A binder for this face of CoA pyrophosphatase from Planctomycetota bacterium has to satisfy two kinds of chemistry at once. Greasy and aromatic side chains lie beside charged ones, and the edges of strands and loops expose backbone groups that seek hydrogen-bond partners. A good binder must cover the first without burying the second unpaired. None of the structures or effects described here has been measured at the bench; all are computed predictions.

The target chain is: MALTPEELAFTELGDRLRGLARRRSRAELRPAAVLVPLSWRSGDLWVTLIRRPGSMTSHSGQVACPGGRVDPGETSREAALRETHEELGIPAQSVEVLGPLHDVEVLVSGHVVTPWVARIPPDLELAPNPDEVERVFAVPLAALADPAQGRFRLEELKHAGKRYQVPYWNYADEVIWGATGRMLLDLLRVLERAPTARS

The starting binder, a small helical protein, is: MSKKEFDLENMSLKEKLKLLREYAERVGTSELEILANAQAQIPKEEKKKKPPEEVFELAVDFALQFYEKDLKKEQ

In the starting model, the second helix of the binder runs along target residues Val106 to Ser109 and reaches Trp177, Gly178 and Ala179. Binder Asn37 and Gln39 use their side chains to hydrogen-bond to target backbone there. The fourth helix lies over target Leu157, Tyr164 and Tyr168, with binder Lys69 in a salt bridge to target Glu155. Between them, the third helix and its flanking loops face a basic stretch that includes target Arg23 and Lys162.

The first mutant carries Phe66Ile, in the fourth helix. The parent's Phe66 packs against target Leu157, Tyr168 and Trp177. The mutant is predicted to bind better than the starting design and becomes the parent. Ile66 keeps Tyr168 and Trp177 but gives up Leu157, while binder Phe62 gains a contact with target Val166. A smaller aliphatic side chain probably fits this greasy patch with less crowding.

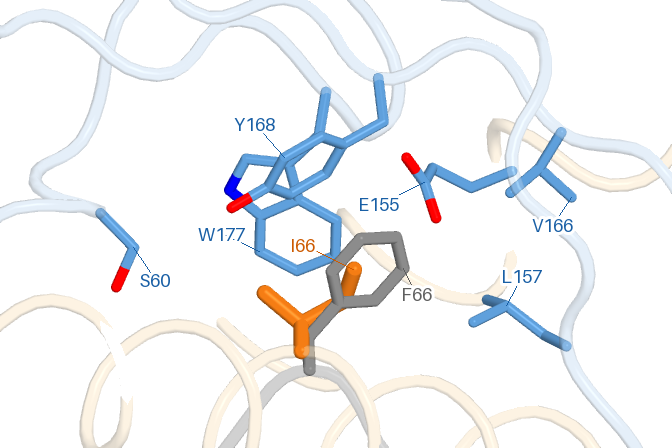
Phe66Ile in the binder, with the old side chain in gray, the new one in orange and target residues, including Leu157, Tyr168 and Trp177, in blue. In every panel, a dashed line is a polar contact in that particular model; only those that persist from model to model count as bonds in the text.

Next comes Arg26Met, in the first helix, where the parent's Arg26 only grazes target Ser58. Predicted affinity decreases, and the parent is kept. Met26 now rests against target His59, yet binder Lys44 loses its salt bridge with target Glu105 and binder Lys50 its hydrogen bond to target Tyr164. These losses lie away from the change, so the local contacts do not really explain the result.

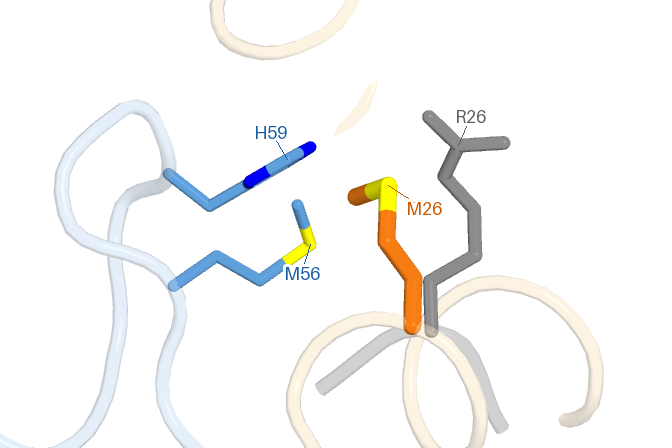
Arg26Met in the binder, beside target residues Met56 and His59.

The Lys44Pro/Lys48Glu/Leu58Val mutant changes two positions in the third helix and one in the fourth. In the parent, Lys44 forms a salt bridge with target Glu105, Lys48 has no lasting partner, and Leu58 packs against target His159 and Tyr164. The combination scores above the parent and replaces it. Pro44 lies against target Arg23, Glu48 just reaches the same arginine, and Val58 keeps only His159. Exchanging two lysines for a neutral and an acidic residue beside basic target side chains plausibly eases repulsion, though the three changes cannot be separated.

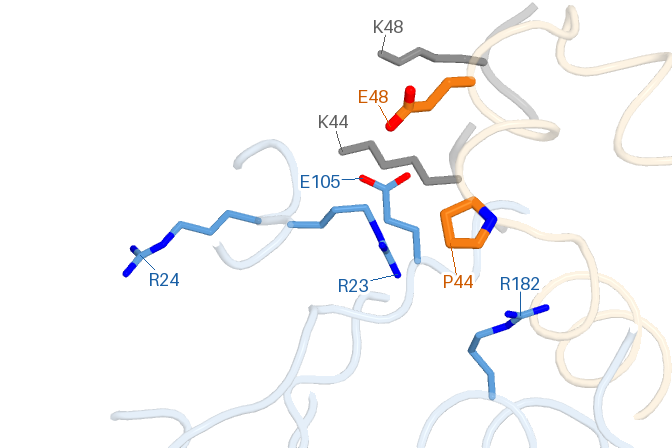
Lys44Pro and Lys48Glu in the binder, near target residues Arg23, Arg24, Glu105 and Arg182.

With Ile42Val/Glu48Phe/Asp70Glu, the parent residues at stake are Ile42, which skims target Arg182; Glu48, at the edge of target Arg23; and Asp70, hydrogen-bonded to target Ser58. The mutant is predicted to bind far worse, so the parent stands. Val42 now meets target Tyr164 and Glu70 hydrogen-bonds to target Tyr168, but Phe48 finds nothing to hold. Binder Gln41 also loses its contacts with target Pro167 and Arg182. One likely contributor is the exchange of an acid near Arg23 for an exposed aromatic ring.

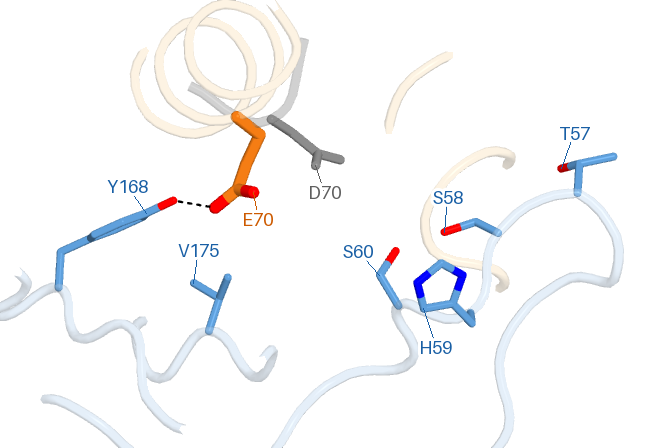
Asp70Glu in the binder, with target residues Ser58, Ser60, Tyr168 and Val175 among those drawn.

The mutant Val27Trp/Leu32Ile/Ala40Leu alters the first two helices. The parent's Val27 touches target Gln62, Leu32 covers target Val108 and Ser109, and Ala40 sits on target Ala179 while its backbone hydrogen-bonds to target Arg182. These changes together are strongly deleterious in the prediction, and the parent is retained. Trp27 reaches target Met56 and Thr57, and Leu40 spreads over target Val104, Gly178 and Ala179, but Ile32 no longer meets Val108. Binder Asn37 loses its contacts with target Trp177, Gly178 and Ala179, perhaps because the larger side chain at position 40 crowds this close-fitting surface.

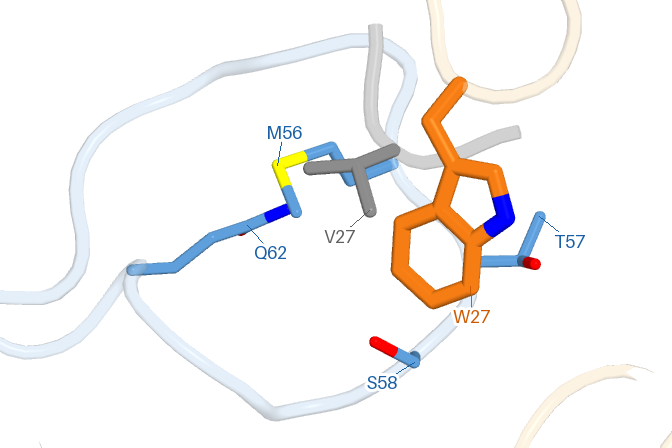
Val27Trp in the binder, near target residues Met56, Thr57, Ser58 and Gln62.

In Tyr23Phe/Pro43Ile/Lys69Gly, the parent's Tyr23 hydrogen-bonds to target Ser60, Pro43 packs against target Tyr164, and Lys69 pairs with target Glu155 while also lying along target Tyr168. A large predicted loss follows, and the parent does not change. Phe23 still touches Ser60 without the hydrogen bond, Ile43 leaves Tyr164 for slight contact with target Arg182, and Gly69 touches nothing. Losing the salt bridge leaves Glu155 without its partner, which may be part of the cost.

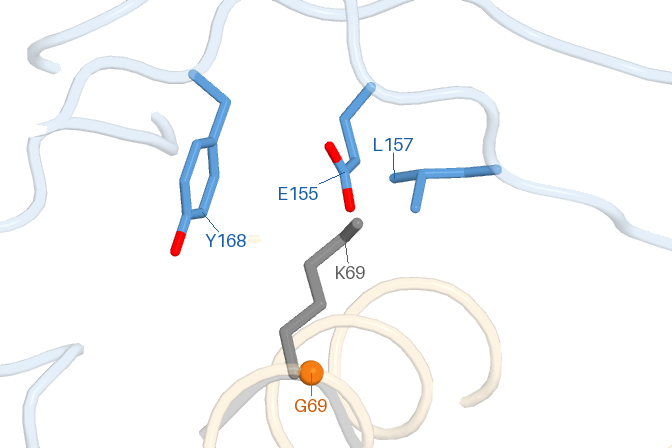
Lys69Gly in the binder, facing target residues Glu155, Leu157 and Tyr168.

Another mutant combines Leu32Phe/Leu35Ala/Asp61Glu. Leu32 and Leu35 of the parent both pack against target Val108, the former also touching target Ser109, and Asp61 hydrogen-bonds to target His159. The mutant falls far below the parent in predicted affinity and is set aside. Phe32 holds the same two neighbors and Glu61 keeps its hydrogen bond, whereas Ala35 scarcely meets Val108. The loss of nonpolar bulk at position 35 is a reasonable suspect, but the other two changes may also contribute.

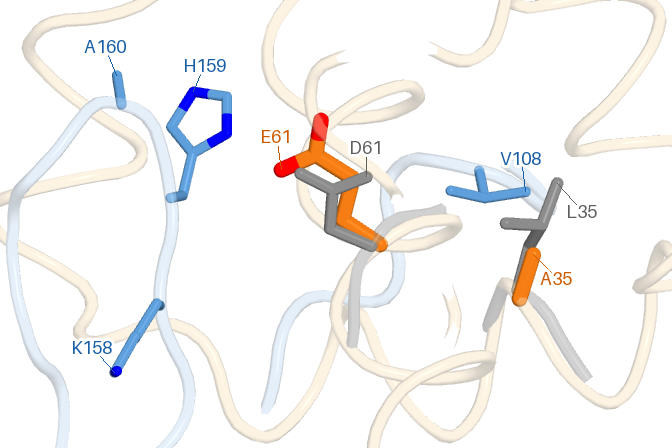
Asp61Glu and Leu35Ala in the binder, with target residues Val108, Lys158, His159 and Ala160.

Leu35 returns in Leu35Tyr/Asn37Tyr/Glu46Asp. In the parent it covers target Val108, while Asn37 hydrogen-bonds to the backbone of target Ala179 and packs against target Trp177 and Gly178. Glu46 forms a salt bridge with target Lys162 and lies against target Tyr164. This mutant, too, is predicted to bind far worse, leaving the parent in place. The contacts alone do not account for the size of the loss: Tyr35 still meets Val108, Asp46 keeps both partners, and Tyr37 gains hydrogen bonds to the backbone of target Val63 and Trp177. Two bulky rings on the same helix may nevertheless be hard to accommodate.

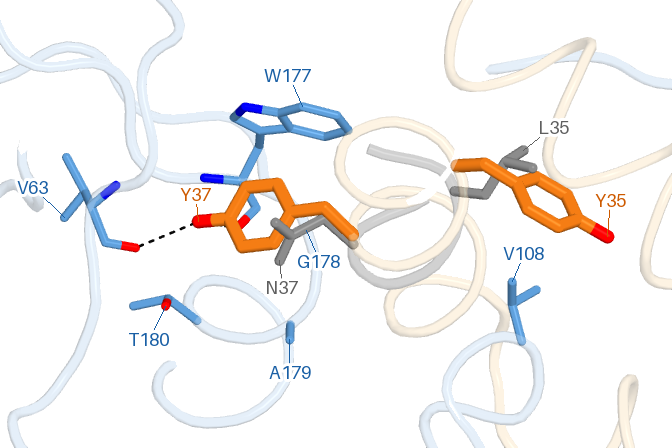
Asn37Tyr and Leu35Tyr in the binder, with target residues including Val63, Val108, Trp177 and Ala179.

Asn37Ile/Gln65Trp/Asp70Tyr again changes Asn37, with its hydrogen bond to the backbone of target Ala179. It also changes Gln65, which hydrogen-bonds to the backbone of target Lys158, and Asp70, which bonds to target Ser58. Predicted affinity drops sharply, and the parent remains. Ile37 touches target Gln62, Trp177 and Gly178; Trp65 covers target Glu155, Leu157 and Tyr168; Tyr70 bonds to Tyr168. All this new packing comes without the two side-chain bonds to target backbone, a plausible source of the penalty.

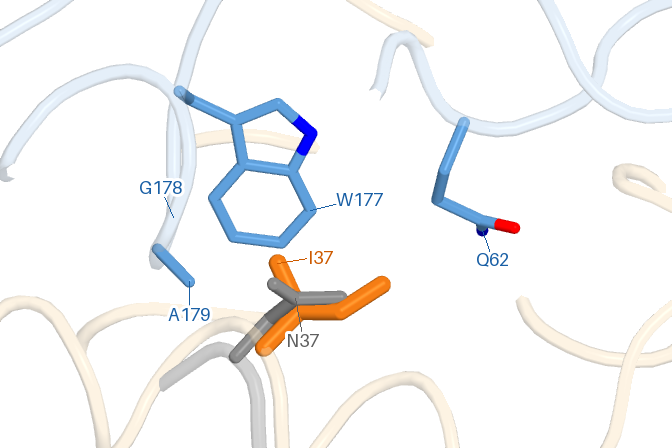
Asn37Ile in the binder, near target residues Gln62, Trp177, Gly178 and Ala179.

The mutant Gln41Phe/Pro43Tyr/Val58Asn starts from a Gln41 that packs against target Val166, Pro167 and Trp177. Its side chain hydrogen-bonds to the backbone of Pro167 and Gly178, and its own backbone bonds to target Arg182. Pro43 rests on target Tyr164 and Val58 on target His159. The combination is predicted to be severely deleterious, and the parent is unchanged. Phe41 keeps the greasy neighbors but none of those hydrogen bonds, Tyr43 slips off Tyr164, and Asn58 stays near His159. The missing backbone bond to Arg182 suggests that the large ring disturbs the fit.

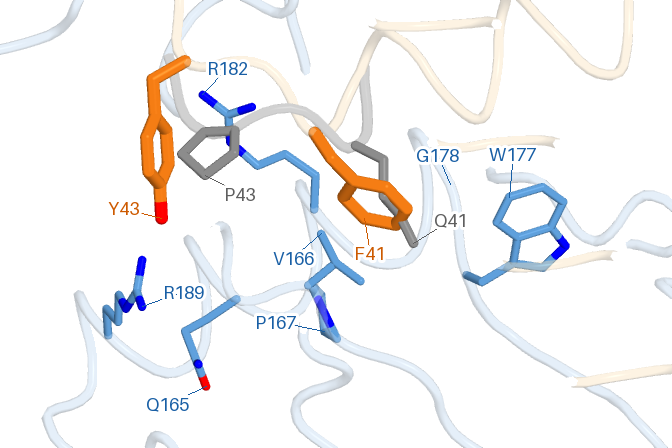
Gln41Phe and Pro43Tyr in the binder, with target residues including Val166, Pro167, Trp177 and Arg182.

Glu74Phe tests the end of the fourth helix, where the parent's Glu74 makes only marginal contact with target Thr57. The change is predicted to be neutral, and the parent is kept. Phe74 settles against no target residue, which is consistent with a position at the rim of the interface.

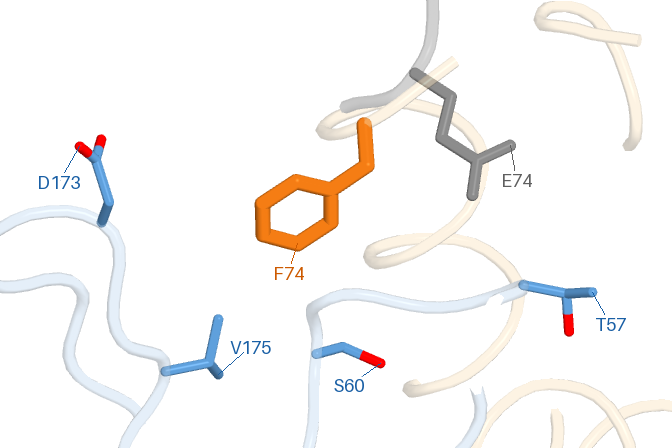
Glu74Phe in the binder, near target residues Thr57, Ser60, Asp173 and Val175.

In Ala36Ser/Gln41Met/Lys47Leu, the parent's Ala36 lies at the fringe of target Val106, Val108 and Ser109. Gln41 has the packing and hydrogen bonds described above, and the side chain of Lys47 bonds to the backbone of target Glu105. The mutant is predicted to bind better and becomes the parent. Ser36 behaves much like alanine. Met41 covers target Val166, Pro167, Trp177 and Gly178 and retains the backbone bond to Arg182, while Leu47 packs against target Leu107. Flexible or compact nonpolar side chains probably suit these greasy neighbors, although the gain belongs to the set.

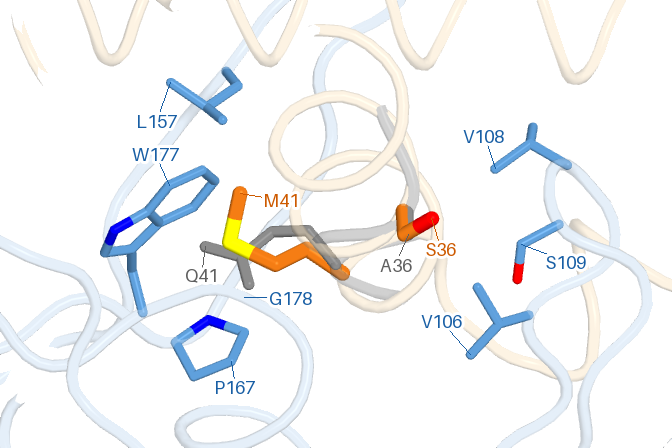
Gln41Met and Ala36Ser in the binder, with target residues including Val108, Pro167, Trp177 and Gly178.

Glu33Tyr/Ala40Phe/Val58Leu replaces Glu33, which has no settled partner, Ala40, which sits on target Ala179 with a backbone bond to Arg182, and Val58, which packs against target His159. The mutant scores far below the parent, which is retained. Tyr33 reaches target Gly61, Leu58 keeps His159, and Phe40 extends over target Val104, Val106, Gly178 and Ala179 but loses the bond to Arg182. Nearby, binder Met41 parts from Gly178 and Leu32 from Val108, as might be expected if a large ring at position 40 pushes its neighbors aside.

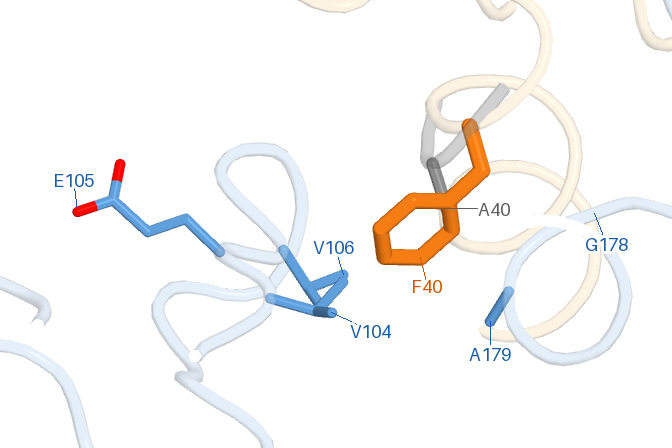
Ala40Phe in the binder, against target residues Val104, Val106, Gly178 and Ala179, among others.

For Val27Leu/Glu46Arg/Ile66Thr, the parent contacts are a backbone-to-backbone hydrogen bond from Val27 to target Ser55, the salt bridge from Glu46 to target Lys162, and the packing of Ile66 against target Tyr168 and Trp177. The prediction is a large loss, and the parent stays. Leu27 shifts its backbone bond to target Ser58, Arg46 bonds instead to the backbone of target Arg163, and Thr66 keeps only Trp177. Placing a positive charge where an acid had paired with Lys162 is probably unfavorable.

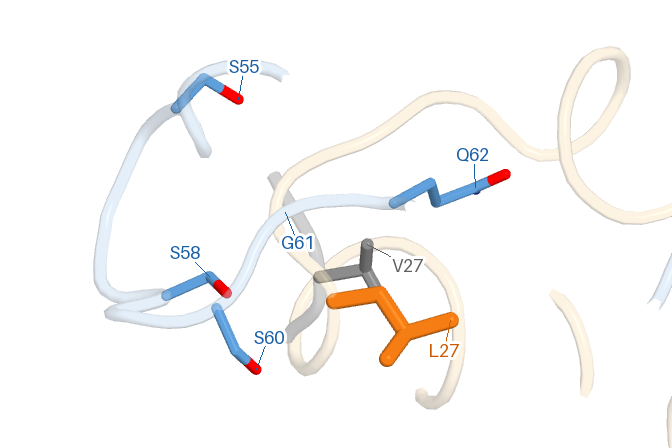
Val27Leu in the binder, near target residues Ser55, Ser58, Ser60, Gly61 and Gln62.

Lys73Arg concerns a lysine of the fourth helix that hydrogen-bonds to target Asn170. The mutant scores level with the parent, so the parent is not replaced. Arg73 keeps that bond and adds contact with target Val175. Since both side chains are long and positively charged, a similar result is unsurprising.

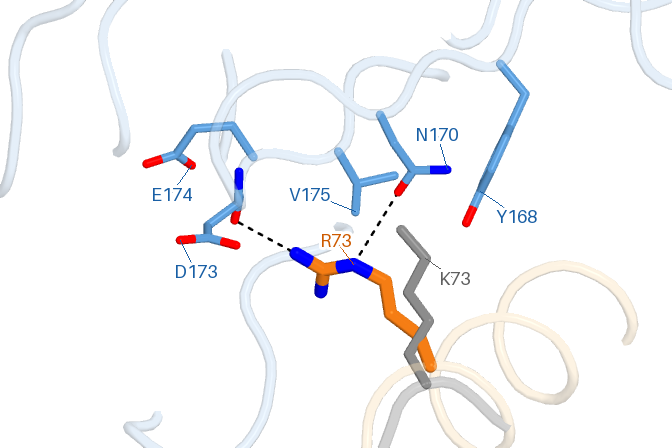
Lys73Arg in the binder, with target residues Tyr168, Asn170, Asp173, Glu174 and Val175.

The best design is therefore the parent that carries Phe66Ile, Lys44Pro/Lys48Glu/Leu58Val and Ala36Ser/Gln41Met/Lys47Leu. It is predicted to bind far better than the starting binder, through an interface that is modelled with confidence.

Its sequence is: MSKKEFDLENMSLKEKLKLLREYAERVGTSELEILSNAQAMIPPEELEKKPPEEVFEVAVDFALQIYEKDLKKEQ

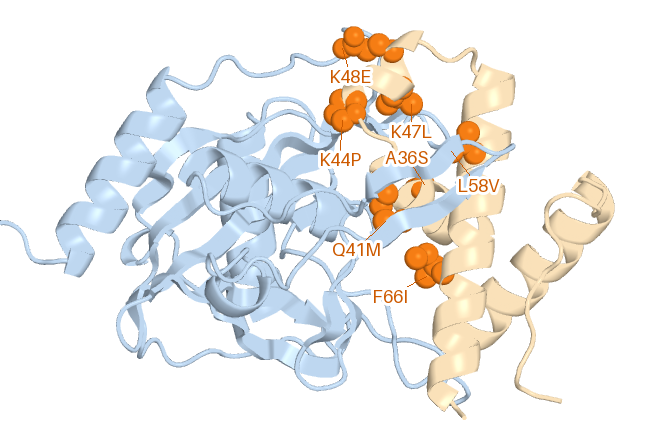
The whole final complex, with the target in pale blue, the binder in pale orange and the side chains that differ from the start as orange spheres.

What the predictions favor is a close nonpolar fit, with polar groups kept where they have partners. At binder position 66, isoleucine is preferred to phenylalanine, a comparison made in isolation; threonine appears only in a losing combination. Met41 and Leu47 belong to a favorable set over target Trp177, Val166 and Leu107, whereas Phe41 occurs in a poor one. Position 40 seems to need a small residue, since both mutants with a larger one there do badly. Leucines at 32 and 35 and valine at 58 are the safer choices around target Val108 and His159, though their individual effects remain unresolved.

Asn37 and Gln65 are best kept for their bonds to target backbone, as are Lys69 opposite Glu155 and Glu46 opposite Lys162. Near target Arg23, the favorable set has proline at 44 and glutamate at 48 in place of lysines. Arg26 is preferred to methionine for reasons the contacts leave open, while positions 73 and 74 tolerate the single changes tried. The main things to avoid are large rings in tight places, lost polar partners and positive charge facing the target's own basic residues. Where changes were made together, these remain cautious inferences.